# Editing a minibinder against a Flavobacteriales peroxiredoxin

The target is a thioredoxin-dependent peroxiredoxin from Flavobacteriales.

Target sequence: MKLGDHIPTFSLEDNKGNWFNSDEFLYKKYFVLFFYPMNFTPMCTKEVCQFRDVNTDFNALDAVIVGINGQSTSSHEKFYTKHQLNFPLLSDKGAKLSKLLGIKKKFGLITPRETFVFNKQGKLIKHIVSNVAETHIEEAMQAIKKDQEN

Starting binder sequence: MKYKAIYILESKKDNQEAELAGKFNSLEEVRKALEMVRLWLKPELPPESLKRLKVKITIKNRETGVEESFTFWFEEWKREAKALLKEIKAN

In silico complex, binder last:
Amino acid sequence: MKLGDHIPTFSLEDNKGNWFNSDEFLYKKYFVLFFYPMNFTPMCTKEVCQFRDVNTDFNALDAVIVGINGQSTSSHEKFYTKHQLNFPLLSDKGAKLSKLLGIKKKFGLITPRETFVFNKQGKLIKHIVSNVAETHIEEAMQAIKKDQEN
Amino acid sequence: MKYKAIYILESKKDNQEAELAGKFNSLEEVRKALEMVRLWLKPELPPESLKRLKVKITIKNRETGVEESFTFWFEEWKREAKALLKEIKAN
């Protein structure tokens, strides 16, 4: 995806077994999709918990946060419960959403650390590729604030 | 793609429960992916957690339907992955 591209229409199952539909946020919220490799690793746990800790700050900017990898809804629910998460985790079975966004799995197997920020009009305003958890949060927040000033 | 590979990573003590899956055109691509996943995991988990990590790797030849799998400890990965690929190649 390139800056200015429109968010694809998608429907994925979340950690609670409910369907998450992208159209529900269009014209209402900024949308922060963060992809991460695997539940329960120290590095992924750090990233997801940092997003949890700042979720209120994103909500105050009219943004919703969603975490995504290819693991099952059962694995997501265990991870969600263990770390008292406060945003949905989506199961990207068959890499359906990853393919729509142009994401390639590392070595054909591992979901990369990438974050996509869409504005209320559904346009991509930031694409973040980093192994540093803080970079994803800081750059996503900055992109939303900058978009709101225009 | 000719091969499907499934990796199940588990350590209940460390709350590790992960499944990775992909499709590949050749055993050489599977071999490369196996090694790269191993190298990727090494810095992602503490050494103590790696010692407790049980790995199940299943490789299916989608043309023949032959499926082979090995379950082993992470520290045995290089040896066991090599053995698995030899078994698949022989079939």
């Amino acid at each position: 995806m390139k800056l200015g591209d429109h968010i694809p229409t998608f429907s994925l199952e979340d950690n609670k077994g409910n369907w998450f539909n992208s159209d529900e946020f269009l014209y209402k919220k900024y949308f922060v999709l963060f992809f991460y490799p695997m539940n329960f690793t120290p590095m992924c746990t750090k990233e997801v918990c940092q997003f949890r800790d700042v979720n209120t700050d994103f909500n105050a900017l009219d943004a919703v946060i969603v975490g995504i990898n290819g693991q099952s809804t059962s694995s997501h629910e265990k991870f969600y419960t263990k770390h008292q998460l406060n945003f949905p985790l989506l199961s990207d079975k068959g890499a359906k959403l990853s393919k729509l966004l142009g994401i390639k799995k590392k070595f054909g197997l591992i979901t990369p650390r990438e974050t996509f920020v869409f504005n209320k009009q559904g346009k991509l305003i930031k694409h973040i590729v980093s192994n540093v958890a803080e970079t994803h949060i800081e750059e996503a927040m900055q992109a939303i604030k900058k978009d709101q000033e225009n | 793609m000719k091969y499907k590979a499934i990796y199940i990573l588990e350590s209940k003590k460390d709350n590790q429960e992960a499944e990775l899956a992909g499709k590949f055109n050749s055993l050489e691509e599977v071999r490369k992916a196996l090694e790269m996943v191993r190298l990727w995991l090494k810095p992602e988990l503490p050494p103590e957690s790696l010692k407790r990590l049980k790995v199940k790797i299943t490789i299916k030849n989608r043309e023949t339907g032959v499926e082979e799998s090995f379950t082993f400890w992470f520290e045995e990965w290089k040896r066991e992955a090599k053995a698995l690929l030899k078994e698949i190649k022989a079939n």

Every structure and every effect on binding below is a prediction model's presumably reasonable guess, and none has been measured.

## Step 1: N15Y

Problem: What happens when N15Y puts an aromatic ring in a binder loop?

Solution: The predicted effect is strongly negative, so the starting design remains the parent sequence. Binder N15 rests against target F40. Tyrosine might seem a natural partner for that ring, but the variant cannot be placed reliably on the target, leaving no contacts to explain the drop.

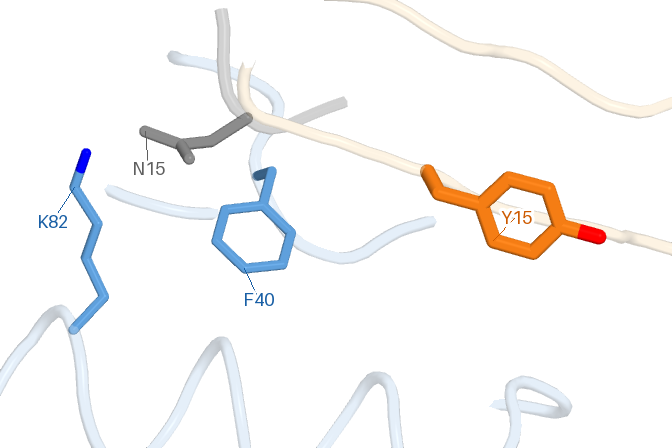
N15Y overlaid on the parent's pose near target F40 and K82, with the old side chain gray, the new one orange and target residues blue. Only one of the repeated predictions is pictured each time, with dashes for its possible hydrogen bonds; some don't hold up in repeat predictions, and the text doesn't count them.

## Step 2: A5R

Problem: How does A5R, in the binder's first strand, affect the design?

Solution: It is predicted to be very harmful and is dropped. Binder A5 only grazes target L109, and with arginine no dependable binding arrangement emerges. A long, charged side chain may be hard to accommodate here.

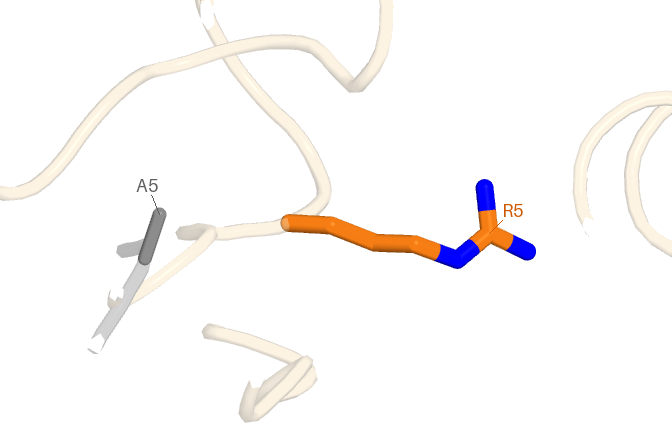
A5R overlaid on the parent's pose, with no target residue close enough to draw.

## Step 3: E17N+A33V+P46L

Problem: What does E17N+A33V+P46L do across the binder's second strand, first helix and a loop?

Solution: The variant ranks far lower, and the parent sequence stands. In the parent, binder E17 makes a backbone hydrogen bond to target Q71 and a salt bridge to target K78. Binder A33 brushes target F107 and L109, while binder P46 brushes target P42. Asparagine removes the charge, but with three edits and an uncertain complex, the cause stays open.

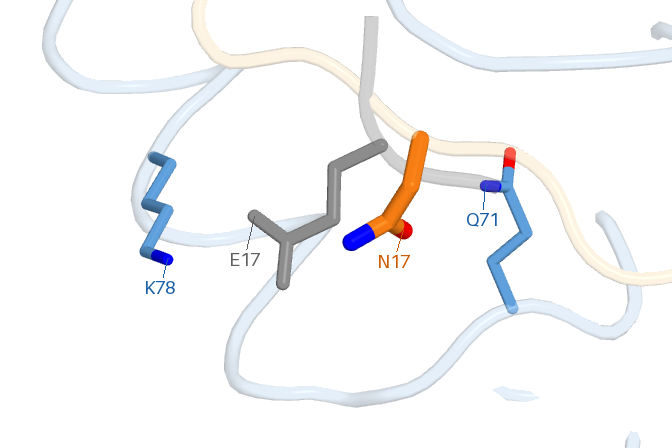
E17N overlaid on the parent's pose beside target Q71 and K78.

## Step 4: N15V+E19Y+A21F

Problem: How does N15V+E19Y+A21F fare, with valine in the loop and two rings on the second strand?

Solution: The predicted effect is negative, and none of the edits is kept. Beforehand, binder N15 meets target F40, binder E19 skims target Q71, and binder A21 skims target K105, G108 and L109. The larger side chains could crowd this edge, though the variant's placement is too doubtful to tell.

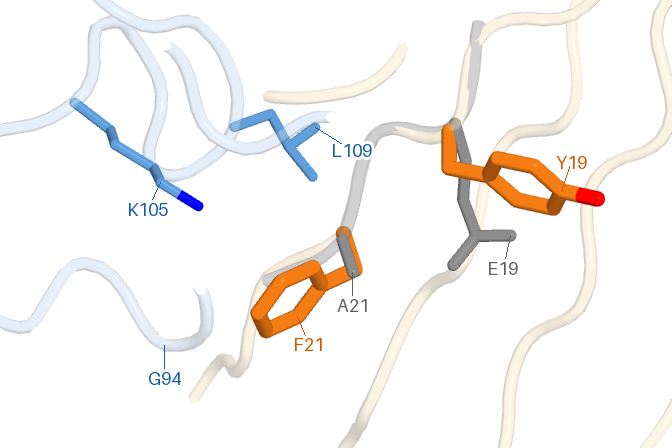
A21F and E19Y overlaid on the parent's pose, with target G94, K105 and L109.

## Step 5: Q16L+M36G

Problem: What follows from Q16L+M36G, which makes a loop residue nonpolar and removes a side chain from the first helix?

Solution: The pair is predicted to be very helpful, and the variant becomes the parent sequence. Binder L16 still lies against target F40, although it loses glutamine's hydrogen bond to that residue's backbone. Binder G36 gives up most of methionine's contact with target F107, and binder L9 loses its contact with target M38.

Leucine may suit the nonpolar surface of target F40, or glycine may relieve crowding near target F107. The lost contacts do not themselves explain the gain, and neither edit is tested alone.

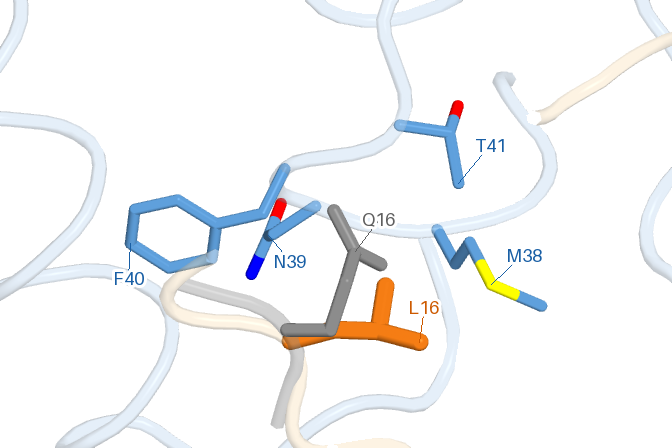
Q16L beside target M38, N39, F40 and T41.

## Step 6: G22I+P43V

Problem: What is the effect of G22I+P43V, which adds branched side chains to the second strand and first helix?

Solution: This variant ranks far lower and is set aside. Binder G22 has only glancing contact with target G108 and L109, as does binder P43 with target M43. The edited complex is uncertain. Isoleucine may need more room than the target loop allows, but valine could also contribute.

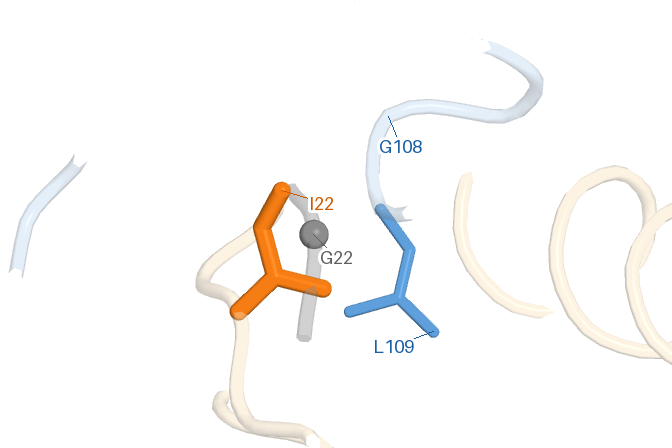
G22I near target G108 and L109.

## Step 7: E44Q

Problem: What happens when E44Q neutralizes a charge in the binder's first helix?

Solution: The edit is predicted to be harmful, so glutamate stays. Binder E44 sits against target M43 and forms a salt bridge with target R113, whereas Q44 merely brushes target T41, P42 and M43. Because glutamine is nearly the same size as glutamate, this comparison points to the negative charge as the useful feature.

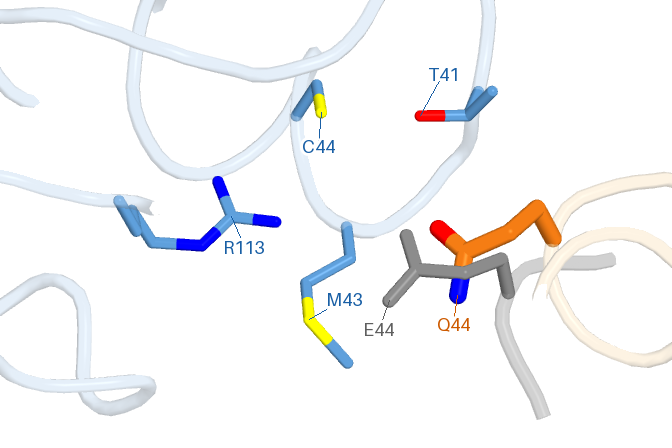
E44Q with target T41, M43, C44 and R113.

## Step 8: E17P+F24E

Problem: How does the design respond to E17P+F24E, both in the second strand?

Solution: The predicted effect is strongly negative, and the parent sequence is unchanged. Binder P17 loses the backbone hydrogen bond to target Q71, plausibly because proline lacks an amide hydrogen and constrains the strand. Binder F24 leans on target L109, while E24 only skims target F107 and G108, a poor setting for a charge. Binder V37 also loses contact with target I110. Either edit could account for the fall.

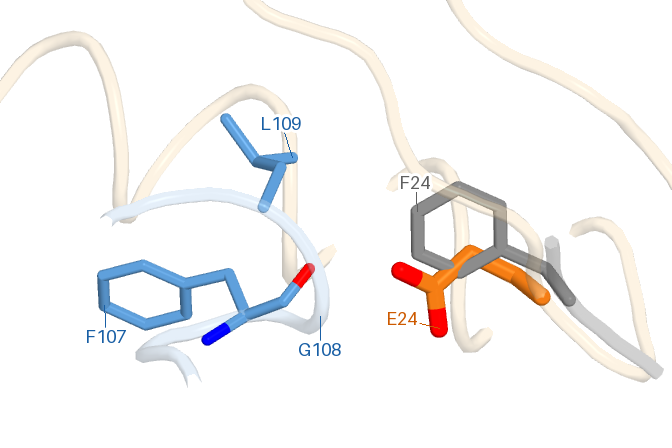
F24E beside target F107, G108 and L109.

## Step 9: A18G+E44A

Problem: What comes of shortening a strand residue and a helix residue with A18G+E44A?

Solution: The design ranks lower and is not carried forward. Binder G18 loses alanine's contact with target M38 and just grazes target Q71. Binder A44 loses both the salt bridge to target R113 and the packing against target M43, echoing step 7. Binder L9 regains target M38, apparently without making up the difference.

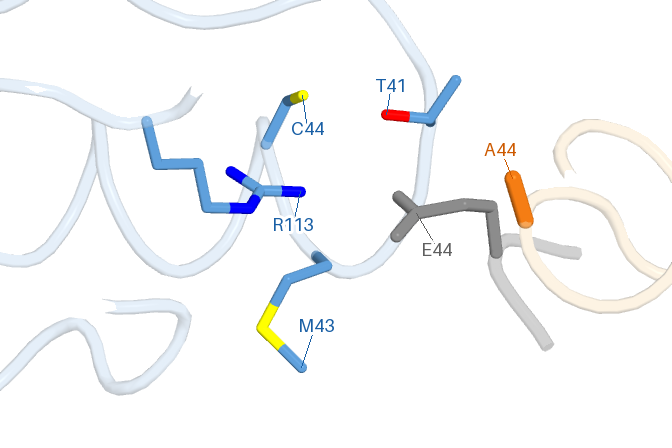
E44A with target T41, M43, C44 and R113.

## Step 10: N15Y

Problem: What does the loop edit N15Y do in the current parent sequence?

Solution: Here it is predicted to be helpful, and it joins the parent sequence. Binder Y15 keeps the contact with target F40 and also reaches target K82, although binder E44 slips away from target M43. The broad ring presumably covers more surface than asparagine does.

The same edit ranks far lower in step 1, and the two backgrounds differ only by Q16L+M36G. An edit's predicted value can depend on the residues around it.

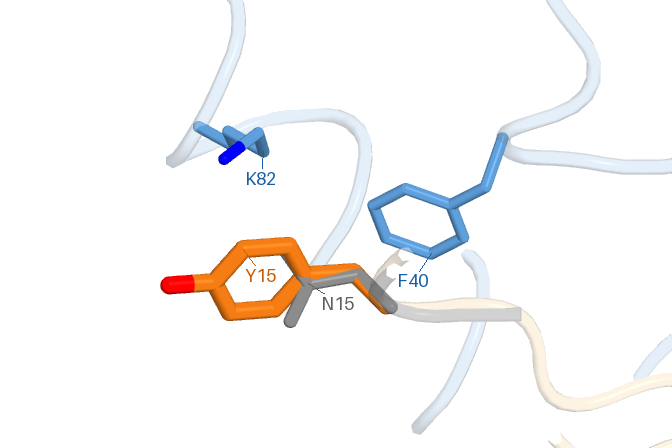
N15Y beside target F40 and K82.

## Step 11: A21P

Problem: How does A21P, in the binder's second strand, change the ranking?

Solution: The variant ranks far lower, so alanine remains. Binder A21 makes only light contact with target G108 and L109, and the proline version finds no reliable fit. With so little packing to lose, a likely explanation is that proline disrupts the strand's shape or backbone hydrogen bonding.

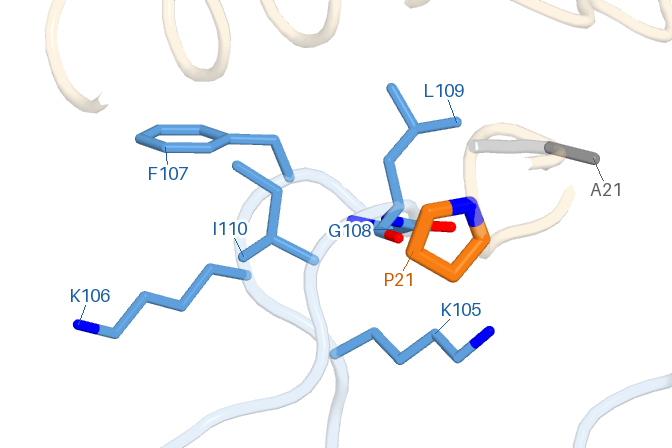
A21P overlaid on the parent's pose alongside target K105 through I110.

## Step 12: A18Q

Problem: What happens when A18Q places a longer, polar side chain on the second strand?

Solution: The edit is predicted to be very harmful and is discarded. Binder A18 nestles against target M38, while the glutamine variant has no trustworthy placement. The space beside that methionine probably favors a small, nonpolar group.

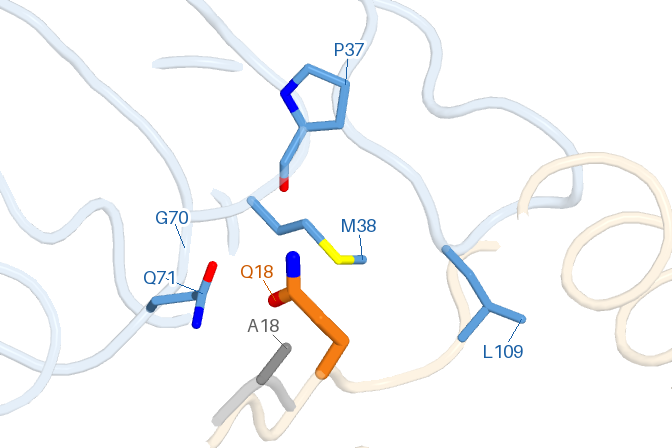
A18Q overlaid on the parent's pose among target P37, M38, G70, Q71 and L109.

## Step 13: Y15M+L16N+A21L

Problem: Where does Y15M+L16N+A21L rank, with two loop edits and one strand edit?

Solution: It ranks far lower than the parent sequence, which is retained. Binder Y15 contacts target F40 and K82 in the parent, binder L16 by now only skims target M38 through T41, and binder A21 skims target G108 and L109. Losing the ring, adding polarity or enlarging position 21 could each matter, but the modelled complex is too uncertain to separate them.

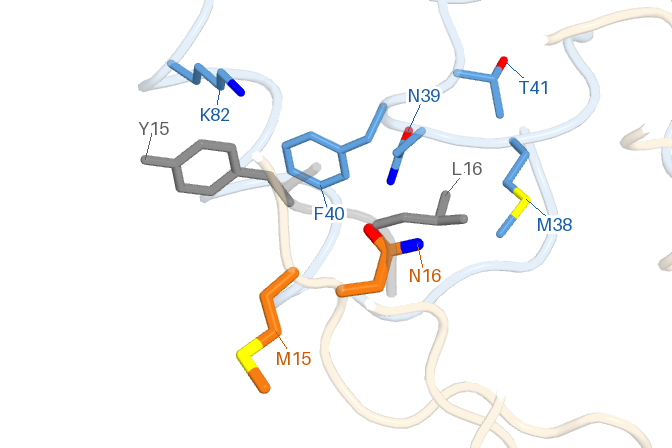
L16N and Y15M with target M38, N39, F40, T41 and K82.

## Step 14: E44W+L45M

Problem: What does E44W+L45M do where the first helix runs into a loop?

Solution: Its predicted effect is strongly negative, and both edits are dropped. In the parent, binder E44 pairs with target R113 and binder L45 rests on target T41. The variant has no convincing docked arrangement. Tryptophan cannot form the salt bridge, which fits the other replacements of E44, though its bulk or the methionine may add to the cost.

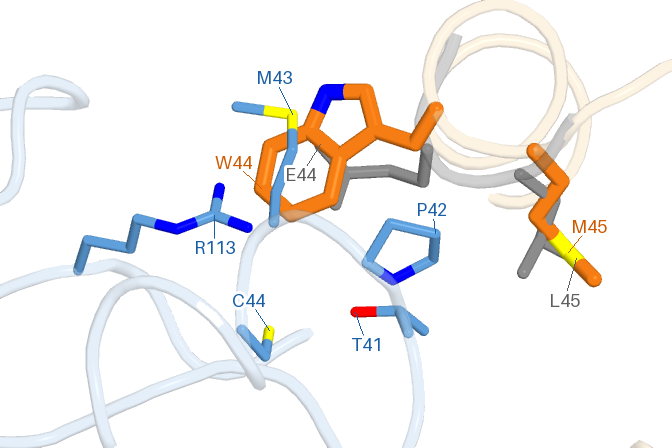
E44W and L45M overlaid on the parent's pose near target T41, P42, M43, C44 and R113.

## Step 15: Y7V+Y15P+P43K

Problem: How does Y7V+Y15P+P43K fare, spanning the first strand, a loop and the first helix?

Solution: The combination ranks higher and becomes the parent sequence. Binder V7 retains little of tyrosine's contact with target L109, binder P15 keeps target F40 but loses K82, and binder position 43 has no consistent target contact before or after.

The gains appear elsewhere. Binder L16 settles against target M38, binder A21 forms a backbone hydrogen bond to target K105, and binder F24 meets target G108. A stiffer loop or a smaller residue at position 7 might let the second strand seat more closely, but no single edit can take the credit.

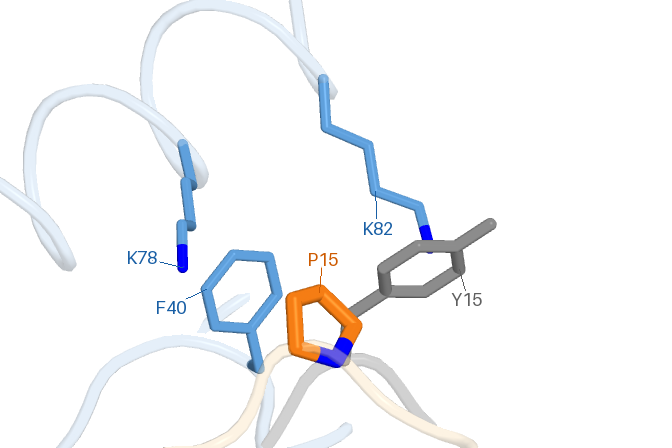
Y15P with target F40, K78 and K82.

## Step 16: A18M+L20V+L41I

Problem: What results from exchanging nonpolar side chains in the second strand and first helix with A18M+L20V+L41I?

Solution: The set is predicted to be very harmful and is not kept. Binder M18 contacts target M38 and Q71, just as alanine does. Binder V20 keeps target L109 but trades M38 for I110, and binder I41 loses leucine's hold on target M38. Poorer packing around that methionine is a plausible cause, suggesting that shape matters even among nonpolar residues.

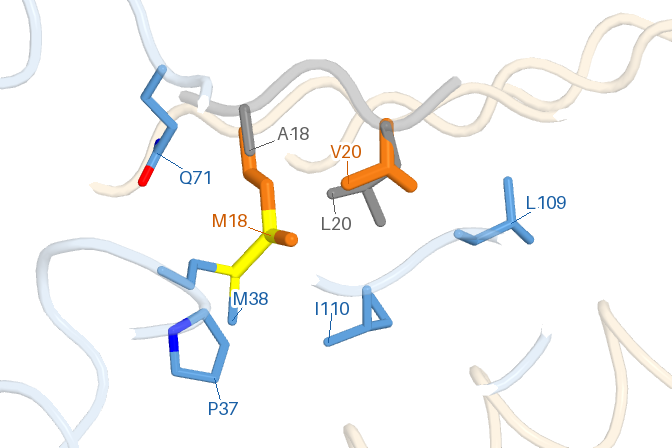
A18M and L20V among target P37, M38, Q71, L109 and I110.

## Step 17: E17R

Problem: What happens when E17R reverses a charge on the second strand?

Solution: The edit is predicted to be harmless, ranking about level, and the parent sequence keeps glutamate. Binder R17 loses the salt bridge to target K78 but preserves the backbone hydrogen bond to target Q71. At this position, the backbone appears to matter more than the charge.

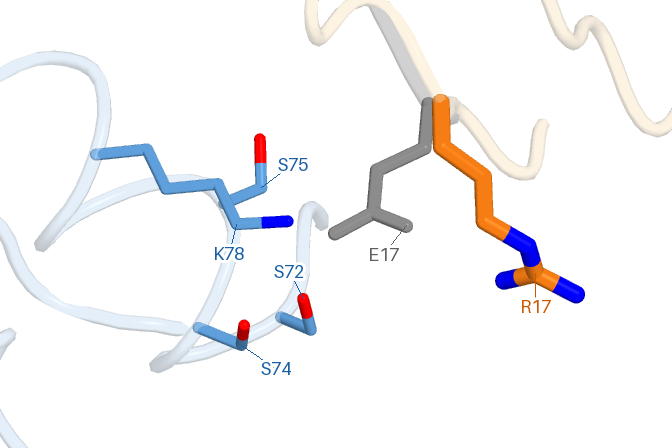
E17R near target S72, S74, S75 and K78.

## Step 18: L16M+W40M

Problem: What is the effect of L16M+W40M, which puts methionine in both the loop and the first helix?

Solution: The predicted effect is strongly negative, so the parent sequence stays. Binder W40 spans target P37, M38 and I110, whereas M40 reaches only I110. Binder position 16 shifts from target M38 to F40, and binder A18 also loses target M38. A new backbone hydrogen bond from binder E17 to target S75 seems too little to offset this loss of packing, to which both edits may contribute.

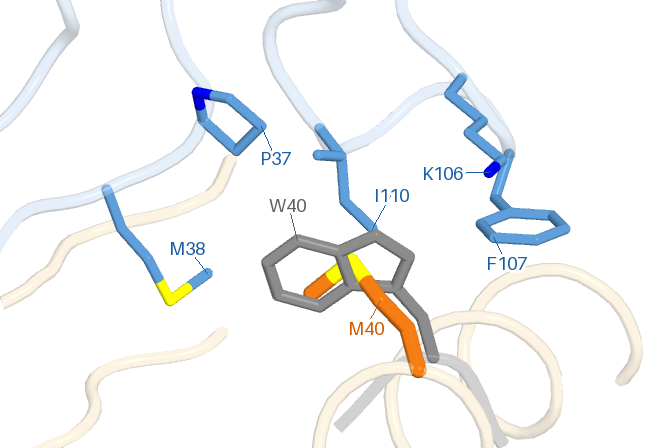
W40M with target P37, M38, K106, F107 and I110.

## What this target wants from a binder

The best design overall comes from step 15. It carries Y7V+N15P+Q16L+M36G+P43K, ranks far higher than the start and has a confidently predicted interface.

Final binder sequence: MKYKAIVILESKKDPLEAELAGKFNSLEEVRKALEGVRLWLKKELPPESLKRLKVKITIKNRETGVEESFTFWFEEWKREAKALLKEIKAN

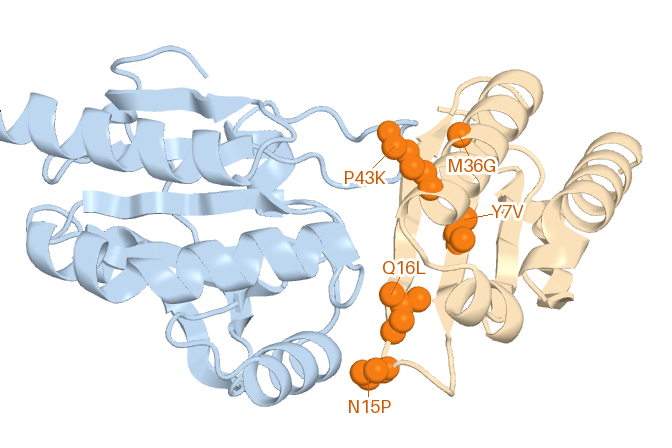
The whole final complex, with the target pale blue, the binder pale orange and side chains that differ from the start as orange spheres.

The predictions favor closely fitted nonpolar side chains against the target's loops. Binder L9, L16, A18, L20, W40 and L41 surround target M38, with an apparent preference for alanine at 18 and a large aromatic ring at 40. Binder L20, F24, A33, V37 and W40 cover the target stretch from F107 to I110. Binder P15 meets target F40, while binder L45 and P46 rest on target T41 and P42.

Among polar contacts, the predictions favor a negative charge at binder position 44, facing target R113, and a second strand whose backbone can hydrogen bond from positions 17 and 21 to target Q71 and K105. The salt bridge to target K78 looks dispensable.

The binder changes to avoid, on the evidence of single edits, are arginine at 5, glutamine at 18, proline at 21 and loss of the charge at 44. Combined edits also argue, less directly, against proline at 17, bulk at 21 or 22, a charge at 24 and thinning the packing that positions 18, 20, 40 and 41 give target M38.